Engineer: The target is UPF0346 protein GCM10007140_07770 from Bacillaceae: MSKSFYHFMMKHRVPGSKKLLEQLANNMYDDHDFPKQSYDYDEVSRYLEMNGSYLLSMSLFDEAWTLYESE

The starting nanobody, numbered sequentially along its chain, is: QVQLQESGGGLVQPGGSLRLSCAASGFTSGTRRDYWVRQAPEKGLEWVSTIRVEGGTTYYKESVKGRFTVSRDNAKNTLYLQMNSLKPEDAAQYYCATWITFDDYTYNTYRGQGTQVTVSS

Co-folded model of the target and the binder:
């Protein structure tokens, strides 16, 4: 993969959107401590488990990661 | 190079109206989301409203829904915010901004210098 998960998600950022994937991207943008250079599922997953109060479910994260892997 | 210039701010009484404009120049290709944010003294930036340039879909912060209307004139590359029924809590420096994505991984953000909205009796 040529870009990290963070940079992949930024194409989905739409301020004010009600779509869950776009809301996750917006919240990630506002999360200044997000590991922006990571390509590693386990690192990002662990980070979100510890710090991702804005994540509604791990299922949403897994859906987003599946999209990232499919490019 | 993208440049954004706000205008239309001023002093208005509670219940009054103002129309903000944001003239954009130097537009590059890409998918654009134009939006308004505001900042009151000693507060952080607060999102107000967004319009997708393609298709024209709009979003509003709940506290301004029904009072504010965001729109664009695509021929003039100008973003507008019509503000009606203004309240003291709406007083802030208002900034127009744009989020541009060029492909799956490339993005930029731009923001103007702002225009002041003051609401007082």
């Amino acid at each position: 993969m040529s870009k990290s998960f963070y940079h992949f998600m930024m194409k989905h950022r739409v301020p004010g959107s009600k779509k869950l994937l776009e809301q996750l991207a917006n919240n990630m943008y506002d999360d200044h401590d997000f590991p922006k250079q990571s390509y590693d599922y386990d690192e990002v997953s662990r980070y979100l488990e510890m710090n991702g109060s804005y994540l509604l479910s791990m299922s949403l994260f897994d859906e987003a990661w599946t999209l990232y892997e499919s490019e | 190079q993208v440049q954004l210039q706000e205008s239309g701010g001023g002093l208005v009484q509670p219940g009054g109206s103002l129309r903000l404009s944001c003239a954009a120049s130097g537009f590059t290709s890409g998918t654009r989301r134009d939006y308004w944010v505001r900042q009151a003294p000693e507060k952080g930036l607060e999102w107000v409203s967004t319009i997708r340039v393609e298709g024209g879909t709009t979003y509003y912060k709940e506290s301004v829904k029904g009072r504010f209307t965001v729109s664009r004139d695509n021929a003039k590359n100008t973003l507008y915010l019509q503000m009606n029924s203004l309240k003291p809590e709406d007083a802030a420096q208002y900034y127009c901004a744009t989020w541009i994505t060029f492909d799956d991984y490339t993005y930029n953000t731009y923001r103007g210098q702002g225009t002041q909205v003051t609401v007082s009796s």

All structures here are computed, so every effect on binding is a prediction rather than a measurement.

The first swap is D103P in the binder's CDR3, where the aspartate only grazes target K11. Does this mutant lose affinity?

Analyst: Yes, it is predicted to, so the parent sequence stays. The mutant has no reliable pose, and such a marginal contact does not explain the loss.

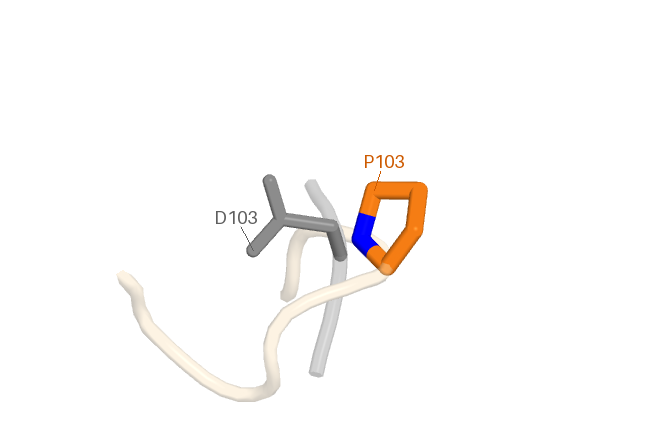
D103P is overlaid on the parent's pose, old side chain gray and new orange, with no target residue (blue in other close-ups) near enough to draw. Only one of the repeated predictions is pictured each time, with dashes for its possible hydrogen bonds; the text goes by what most predictions agree on, which may be fewer bonds.

Engineer: Y59 in CDR2 rests against target V14, G16 and S17. Is Y59L enhancing, neutral or detrimental?

Analyst: Detrimental to predicted affinity, and the binder's placement becomes uncertain. Leucine probably cannot cover this target loop as a broad, flat ring does.

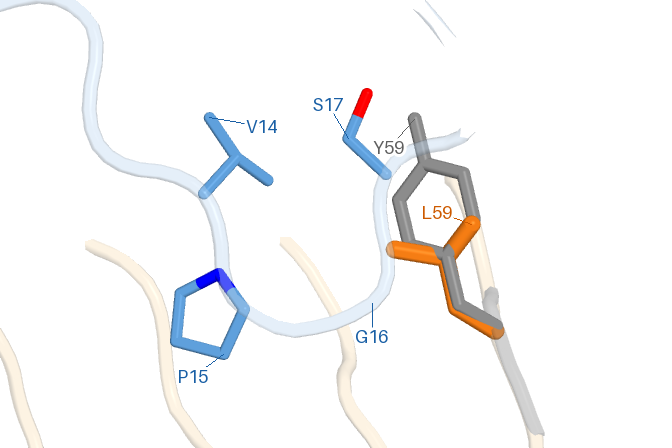
Y59L is overlaid on the parent's pose beside target V14, P15, G16 and S17.

Engineer: T109 in CDR3 just brushes target Y29. Is binding stronger or weaker with T109L?

Analyst: Weaker, by prediction, with no dependable pose to inspect. A larger, purely hydrophobic side chain may suit this spot less well than a small polar one.

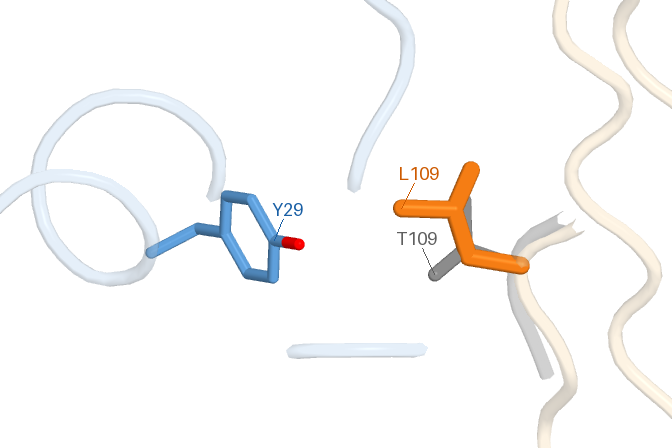
T109L is overlaid on the parent's pose near target Y29.

Engineer: Y107 in CDR3 hydrogen-bonds to target H7 and lies against M10. Would Y107L outcompete the parent sequence?

Analyst: No, it would be expected to lose. No clear binding arrangement emerges. Leucine lacks both the ring and the hydroxyl, and either loss could matter.

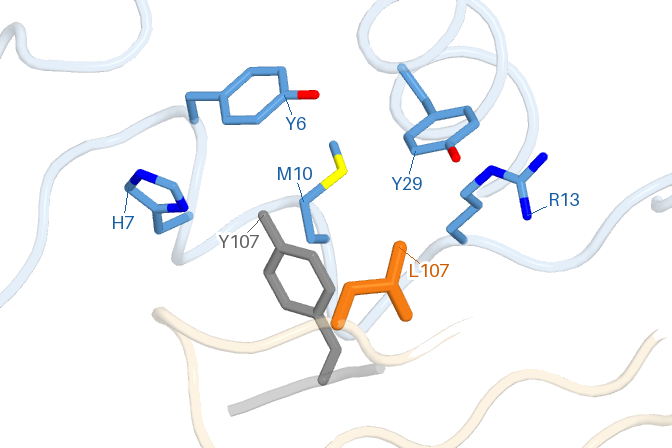
Y107L is overlaid on the parent's pose among target Y6, H7, M10, R13 and Y29.

Engineer: Nearby, binder Y105 contacts target K3, F8 and E71, with a hydrogen bond to that glutamate. What does Y105L do to complex formation?

Analyst: Complex formation is predicted to be disfavoured, and the new contacts are uncertain. Tyrosine offers a packing surface with a polar tip, a combination leucine presumably cannot replace.

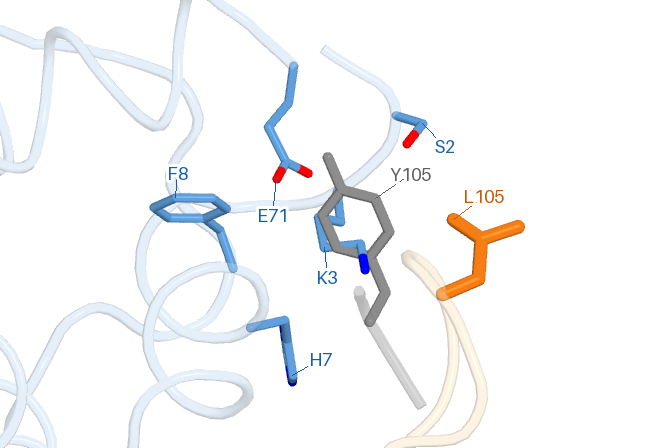
Y105L is shown with target S2, K3, H7, F8 and E71.

Engineer: Y107Q puts a polar amide in place of the binder ring that meets target H7 and M10. Does this mutant lose affinity?

Analyst: Yes, predicted affinity falls, and the pose is unresolved. Glutamine can hydrogen-bond and leucine can pack, yet neither substitutes, which suggests that the ring's shape and reach matter.

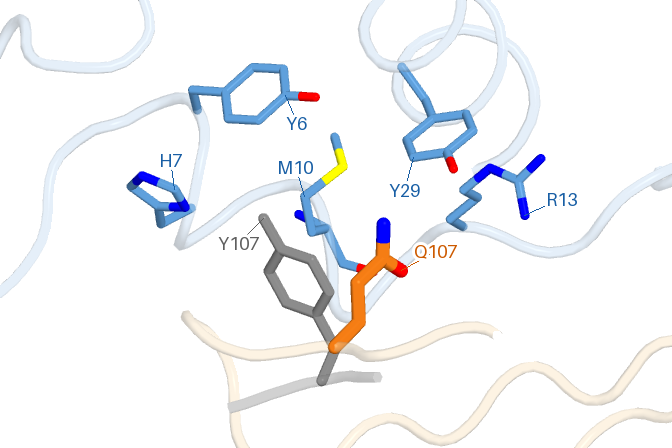
Y107Q is overlaid on the parent's pose near target Y6, H7 and M10.

Engineer: T109D puts a negative charge where the binder's threonine skims target Y29. Enhancing, neutral or detrimental?

Analyst: Enhancing, in the predictions, and this mutant becomes the parent sequence. D109 forms a salt bridge with target R13. That pairing, unavailable to threonine or leucine, likely explains the gain.

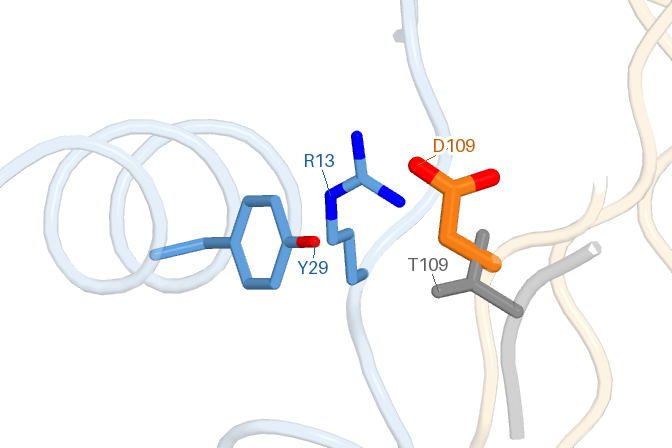
T109D is shown with target R13 and Y29.

Engineer: With D109 in place, D104H replaces a CDR3 aspartate that forms a salt bridge with target K11. Stronger or weaker?

Analyst: Binding is computed to be weaker, with no trustworthy pose. Histidine is mostly uncharged at neutral pH, so it probably gives up the attraction to the lysine.

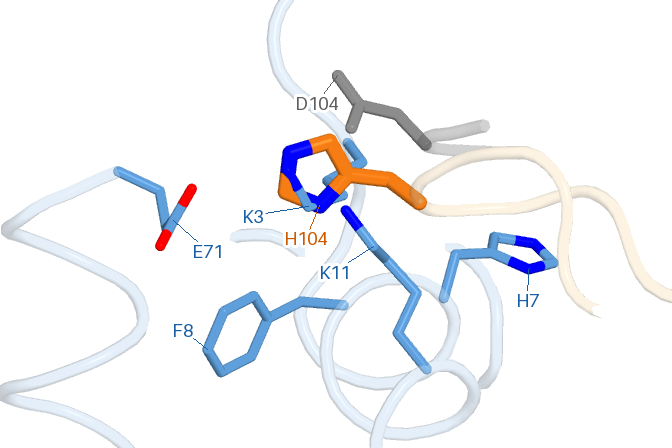
D104H is overlaid on the parent's pose near target K3, H7, F8, K11 and E71.

Engineer: W99 in CDR3 sits against target M10, R13 and Y29 and hydrogen-bonds to the M10 backbone. Would W99L outcompete the parent sequence?

Analyst: No, it is predicted to lose. Leucine keeps only the R13 contact, and binder Y107 loses its hold on target H7. Binder R33 and T101 gain hydrogen bonds to the target backbone at R13 and K11, respectively, but these apparently cannot make up for the large indole ring.

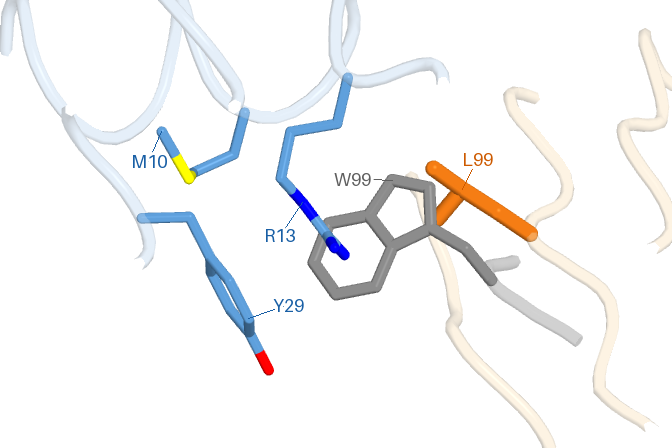
W99L is shown with target M10, R13 and Y29.

Engineer: Now take D103P on the parent sequence carrying D109. Binder D103 still only grazes target K11. How does complex formation respond?

Analyst: It is predicted to be favoured, so P103 joins D109 in the parent sequence. Proline hardly touches K11 either, but binder Y105 picks up packing against target F8. Proline restricts the backbone and may settle CDR3 into a useful shape once D109 anchors it. That would fit the same swap faring worse alongside T109.

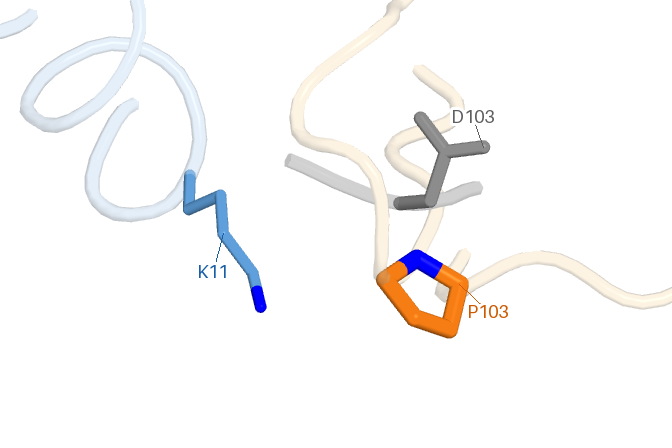
D103P is shown with target K11.

Engineer: In this parent sequence, binder Y59 lies against target V14 and S17. Does Y59L lose affinity here?

Analyst: Yes, the predicted loss is large, and no convincing pose remains. Leucine falls short in both backgrounds, supporting the idea that this loop needs a broad ring against it.

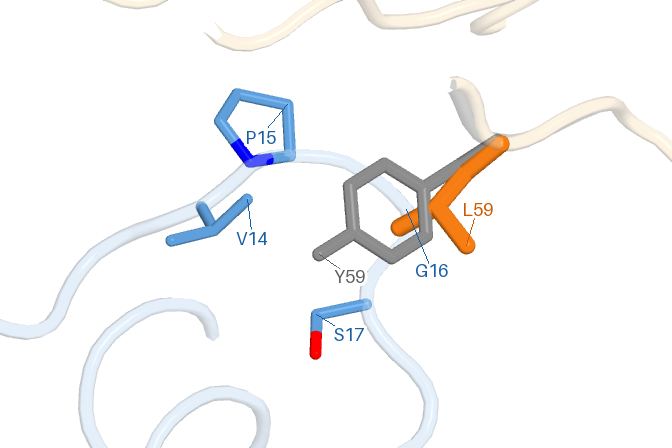
Y59L is overlaid on the parent's pose along target V14, P15, G16 and S17.

Engineer: R33 in CDR1 leans on target V14. How would you classify R33Y: enhancing, neutral or detrimental?

Analyst: Strongly enhancing for modelled affinity, so Y33 is carried forward with P103 and D109. Tyrosine still contacts V14, while binder W99 gains packing with target P15, and binder D109 with target Y29. Binder R52 loses its contact with target V14 and its salt bridge to E22, but also escapes the like charge of K19. An aromatic face probably suits the nonpolar valine better than arginine does, though the surrounding shifts may contribute.

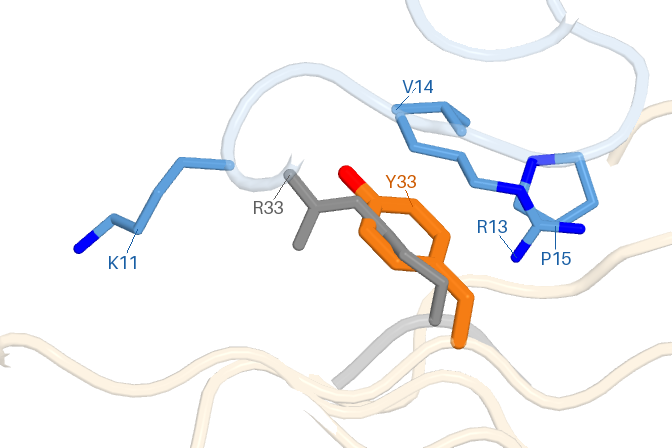
R33Y is shown with target K11, R13, V14 and P15.

Engineer: T101 in CDR3 touches target K11, and T101V trades its hydroxyl for a methyl. Stronger or weaker?

Analyst: Much weaker, by prediction. Valine still touches K11, but binder Y105 loses packing with target H7 and F8. Binder Y107 loses target Y6 while gaining a hydrogen bond to H7. Since the side chains are similar in size, the hydroxyl may help position the loop and its tyrosines.

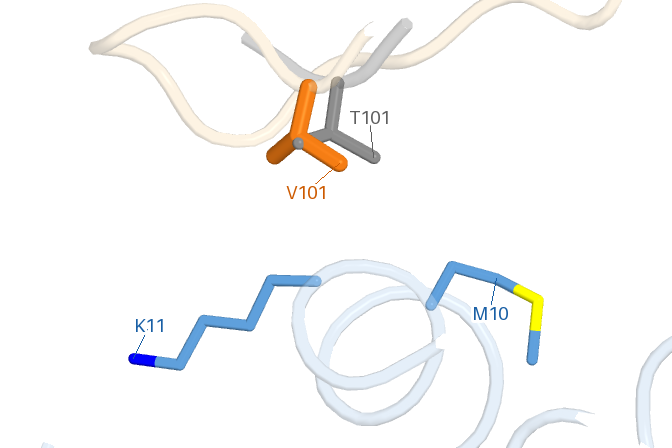
T101V is shown with target M10 and K11.

Engineer: Binder Y105 now spans target K3, H7, F8 and K11 and hydrogen-bonds to E71. Would Y105E outcompete the parent sequence?

Analyst: No, it is expected to lose by a wide margin. Glutamate forms a salt bridge with K11 but sits near the negative E71. Binder Y59 gains contact with target G16, and binder Y107 trades packing on target Y6 for a hydrogen bond to H7. Taken with Y105L, this points to the missing ring, probably compounded here by repulsion.

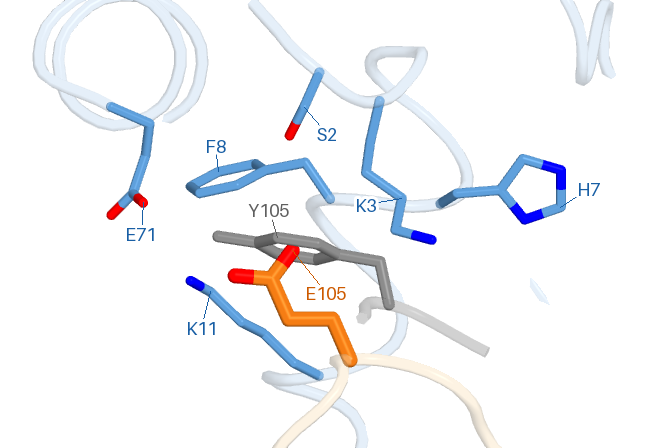
Y105E is shown with target K3, H7, F8, K11 and E71.

Engineer: Binder W99 now contacts target M10, R13, P15 and Y29 and hydrogen-bonds to the R13 backbone. What does W99L do to complex formation in this setting?

Analyst: It is predicted to be heavily disfavoured, with no settled pose. Leucine is likely too small to span those residues, and its side chain cannot donate a hydrogen bond.

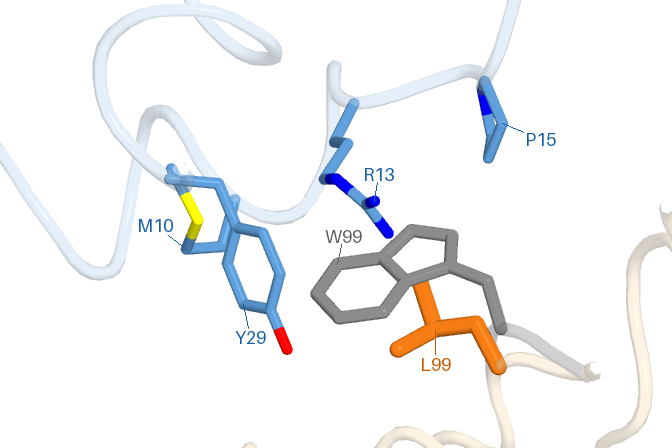
W99L is overlaid on the parent's pose among target M10, R13, P15 and Y29.

Engineer: T50 in CDR2 hydrogen-bonds to the backbone of target P15. Does the T50Q mutant lose affinity?

Analyst: Yes, computed affinity drops sharply, and the binder cannot be placed reliably. Glutamine is also polar, but may be too long to make the same bond without crowding the loop.

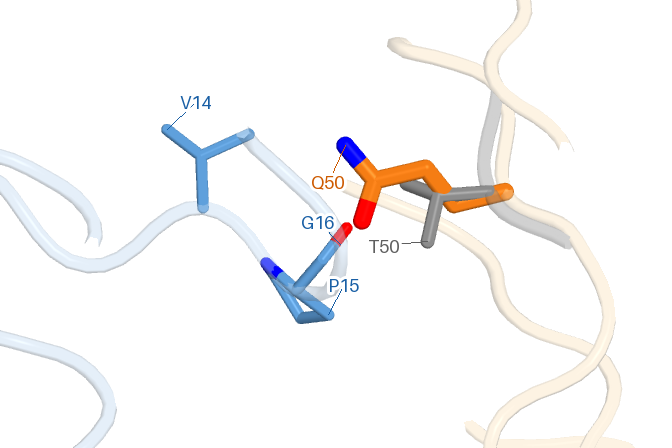
T50Q is overlaid on the parent's pose beside target V14, P15 and G16.

Engineer: Y35 in CDR1 rests on target P15. Is Y35W enhancing, neutral or detrimental?

Analyst: Highly detrimental to predicted binding. Tryptophan keeps the P15 contact, and binder Y33 gains packing with target R13 and P15, plus a hydrogen bond to the R13 backbone. However, binder W99 loses its own bond to that backbone and its P15 contact, and binder Y105 loses target H7. The bigger ring seems to disturb its neighbours' fit.

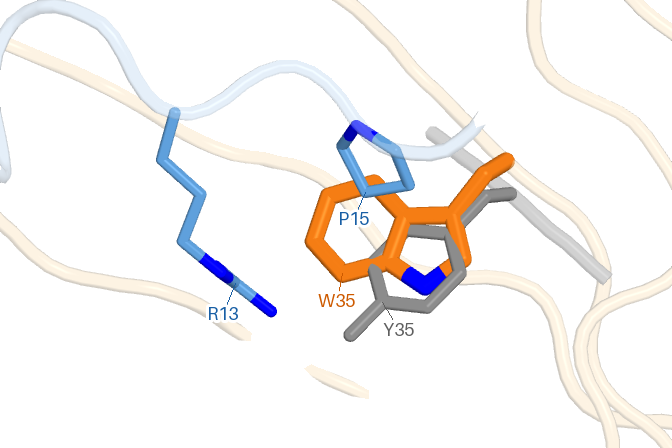
Y35W is shown with target R13 and P15.

Engineer: Y35H puts a smaller ring at that same contact with target P15. Stronger or weaker?

Analyst: Far weaker, the predictions say, and the pose is uncertain. Histidine may offer the proline too little nonpolar surface, so tyrosine appears to fit between too small and too bulky.

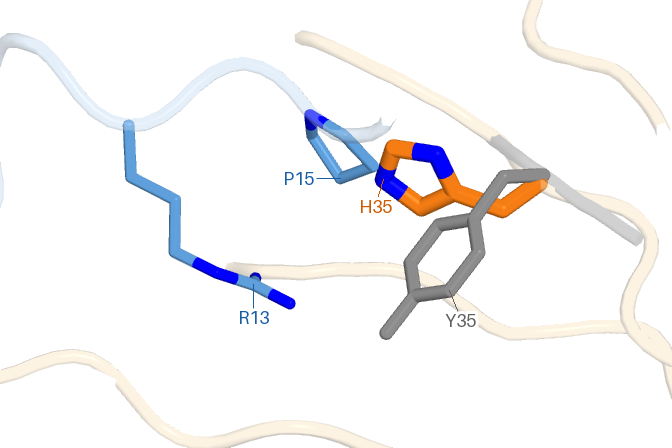
Y35H is overlaid on the parent's pose near target R13 and P15.

Engineer: F102 in CDR3 makes only glancing contact with target K11. How does F102Y affect complex formation?

Analyst: It is predicted to leave it about the same, so the parent sequence keeps F102. Y102 makes a backbone hydrogen bond with K11, and binder Y107 gains contact with target Y29, but these additions bring no clear benefit.

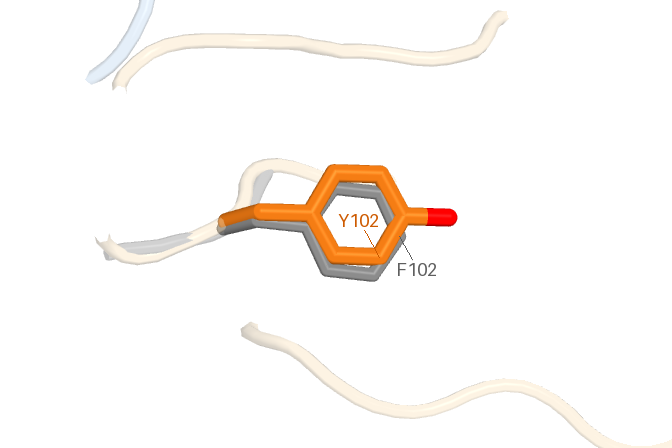
F102Y is shown with no target residue close enough to draw.

Engineer: Which sequence comes out best overall?

Analyst: The R33Y/D103P/T109D mutant, which has a confidently modelled interface and is predicted to bind far better than the start: QVQLQESGGGLVQPGGSLRLSCAASGFTSGTRYDYWVRQAPEKGLEWVSTIRVEGGTTYYKESVKGRFTVSRDNAKNTLYLQMNSLKPEDAAQYYCATWITFPDYTYNDYRGQGTQVTVSS

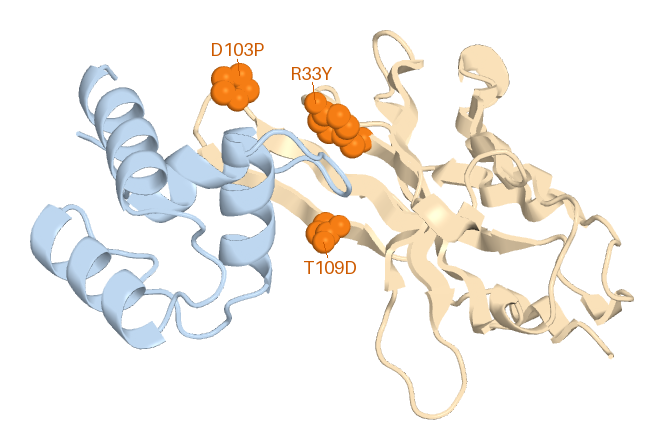
The final complex shows the target in pale blue and the binder in pale orange, with the side chains changed by R33Y/D103P/T109D as orange spheres.

Engineer: What does this target want from a binder?

Analyst: The predictions favour aromatic side chains over two neighbouring patches. Along the target loop from V14 to S17, these are binder Y33, Y35, Y59 and framework W47, with the short, polar T50 bonding to the target backbone. Around the target helix bearing Y6, H7, F8, M10 and K11, they are binder W99, Y105 and Y107, with W99 also reaching the loop.

They also favour an aspartate at binder position 109, pairing with target R13 and hydrogen-bonding to Y29. In the same CDR3, threonine is preferred at 101 and aspartate at 104, while proline at 103 helps only in the background containing D109.

They argue against replacing the contact rings with leucine or flexible polar residues, resizing the ring at 35, lengthening the side chain at 50, or placing an acid at 105 beside target E71. A new salt bridge or hydrogen bond is unlikely to help if it costs the aromatic packing.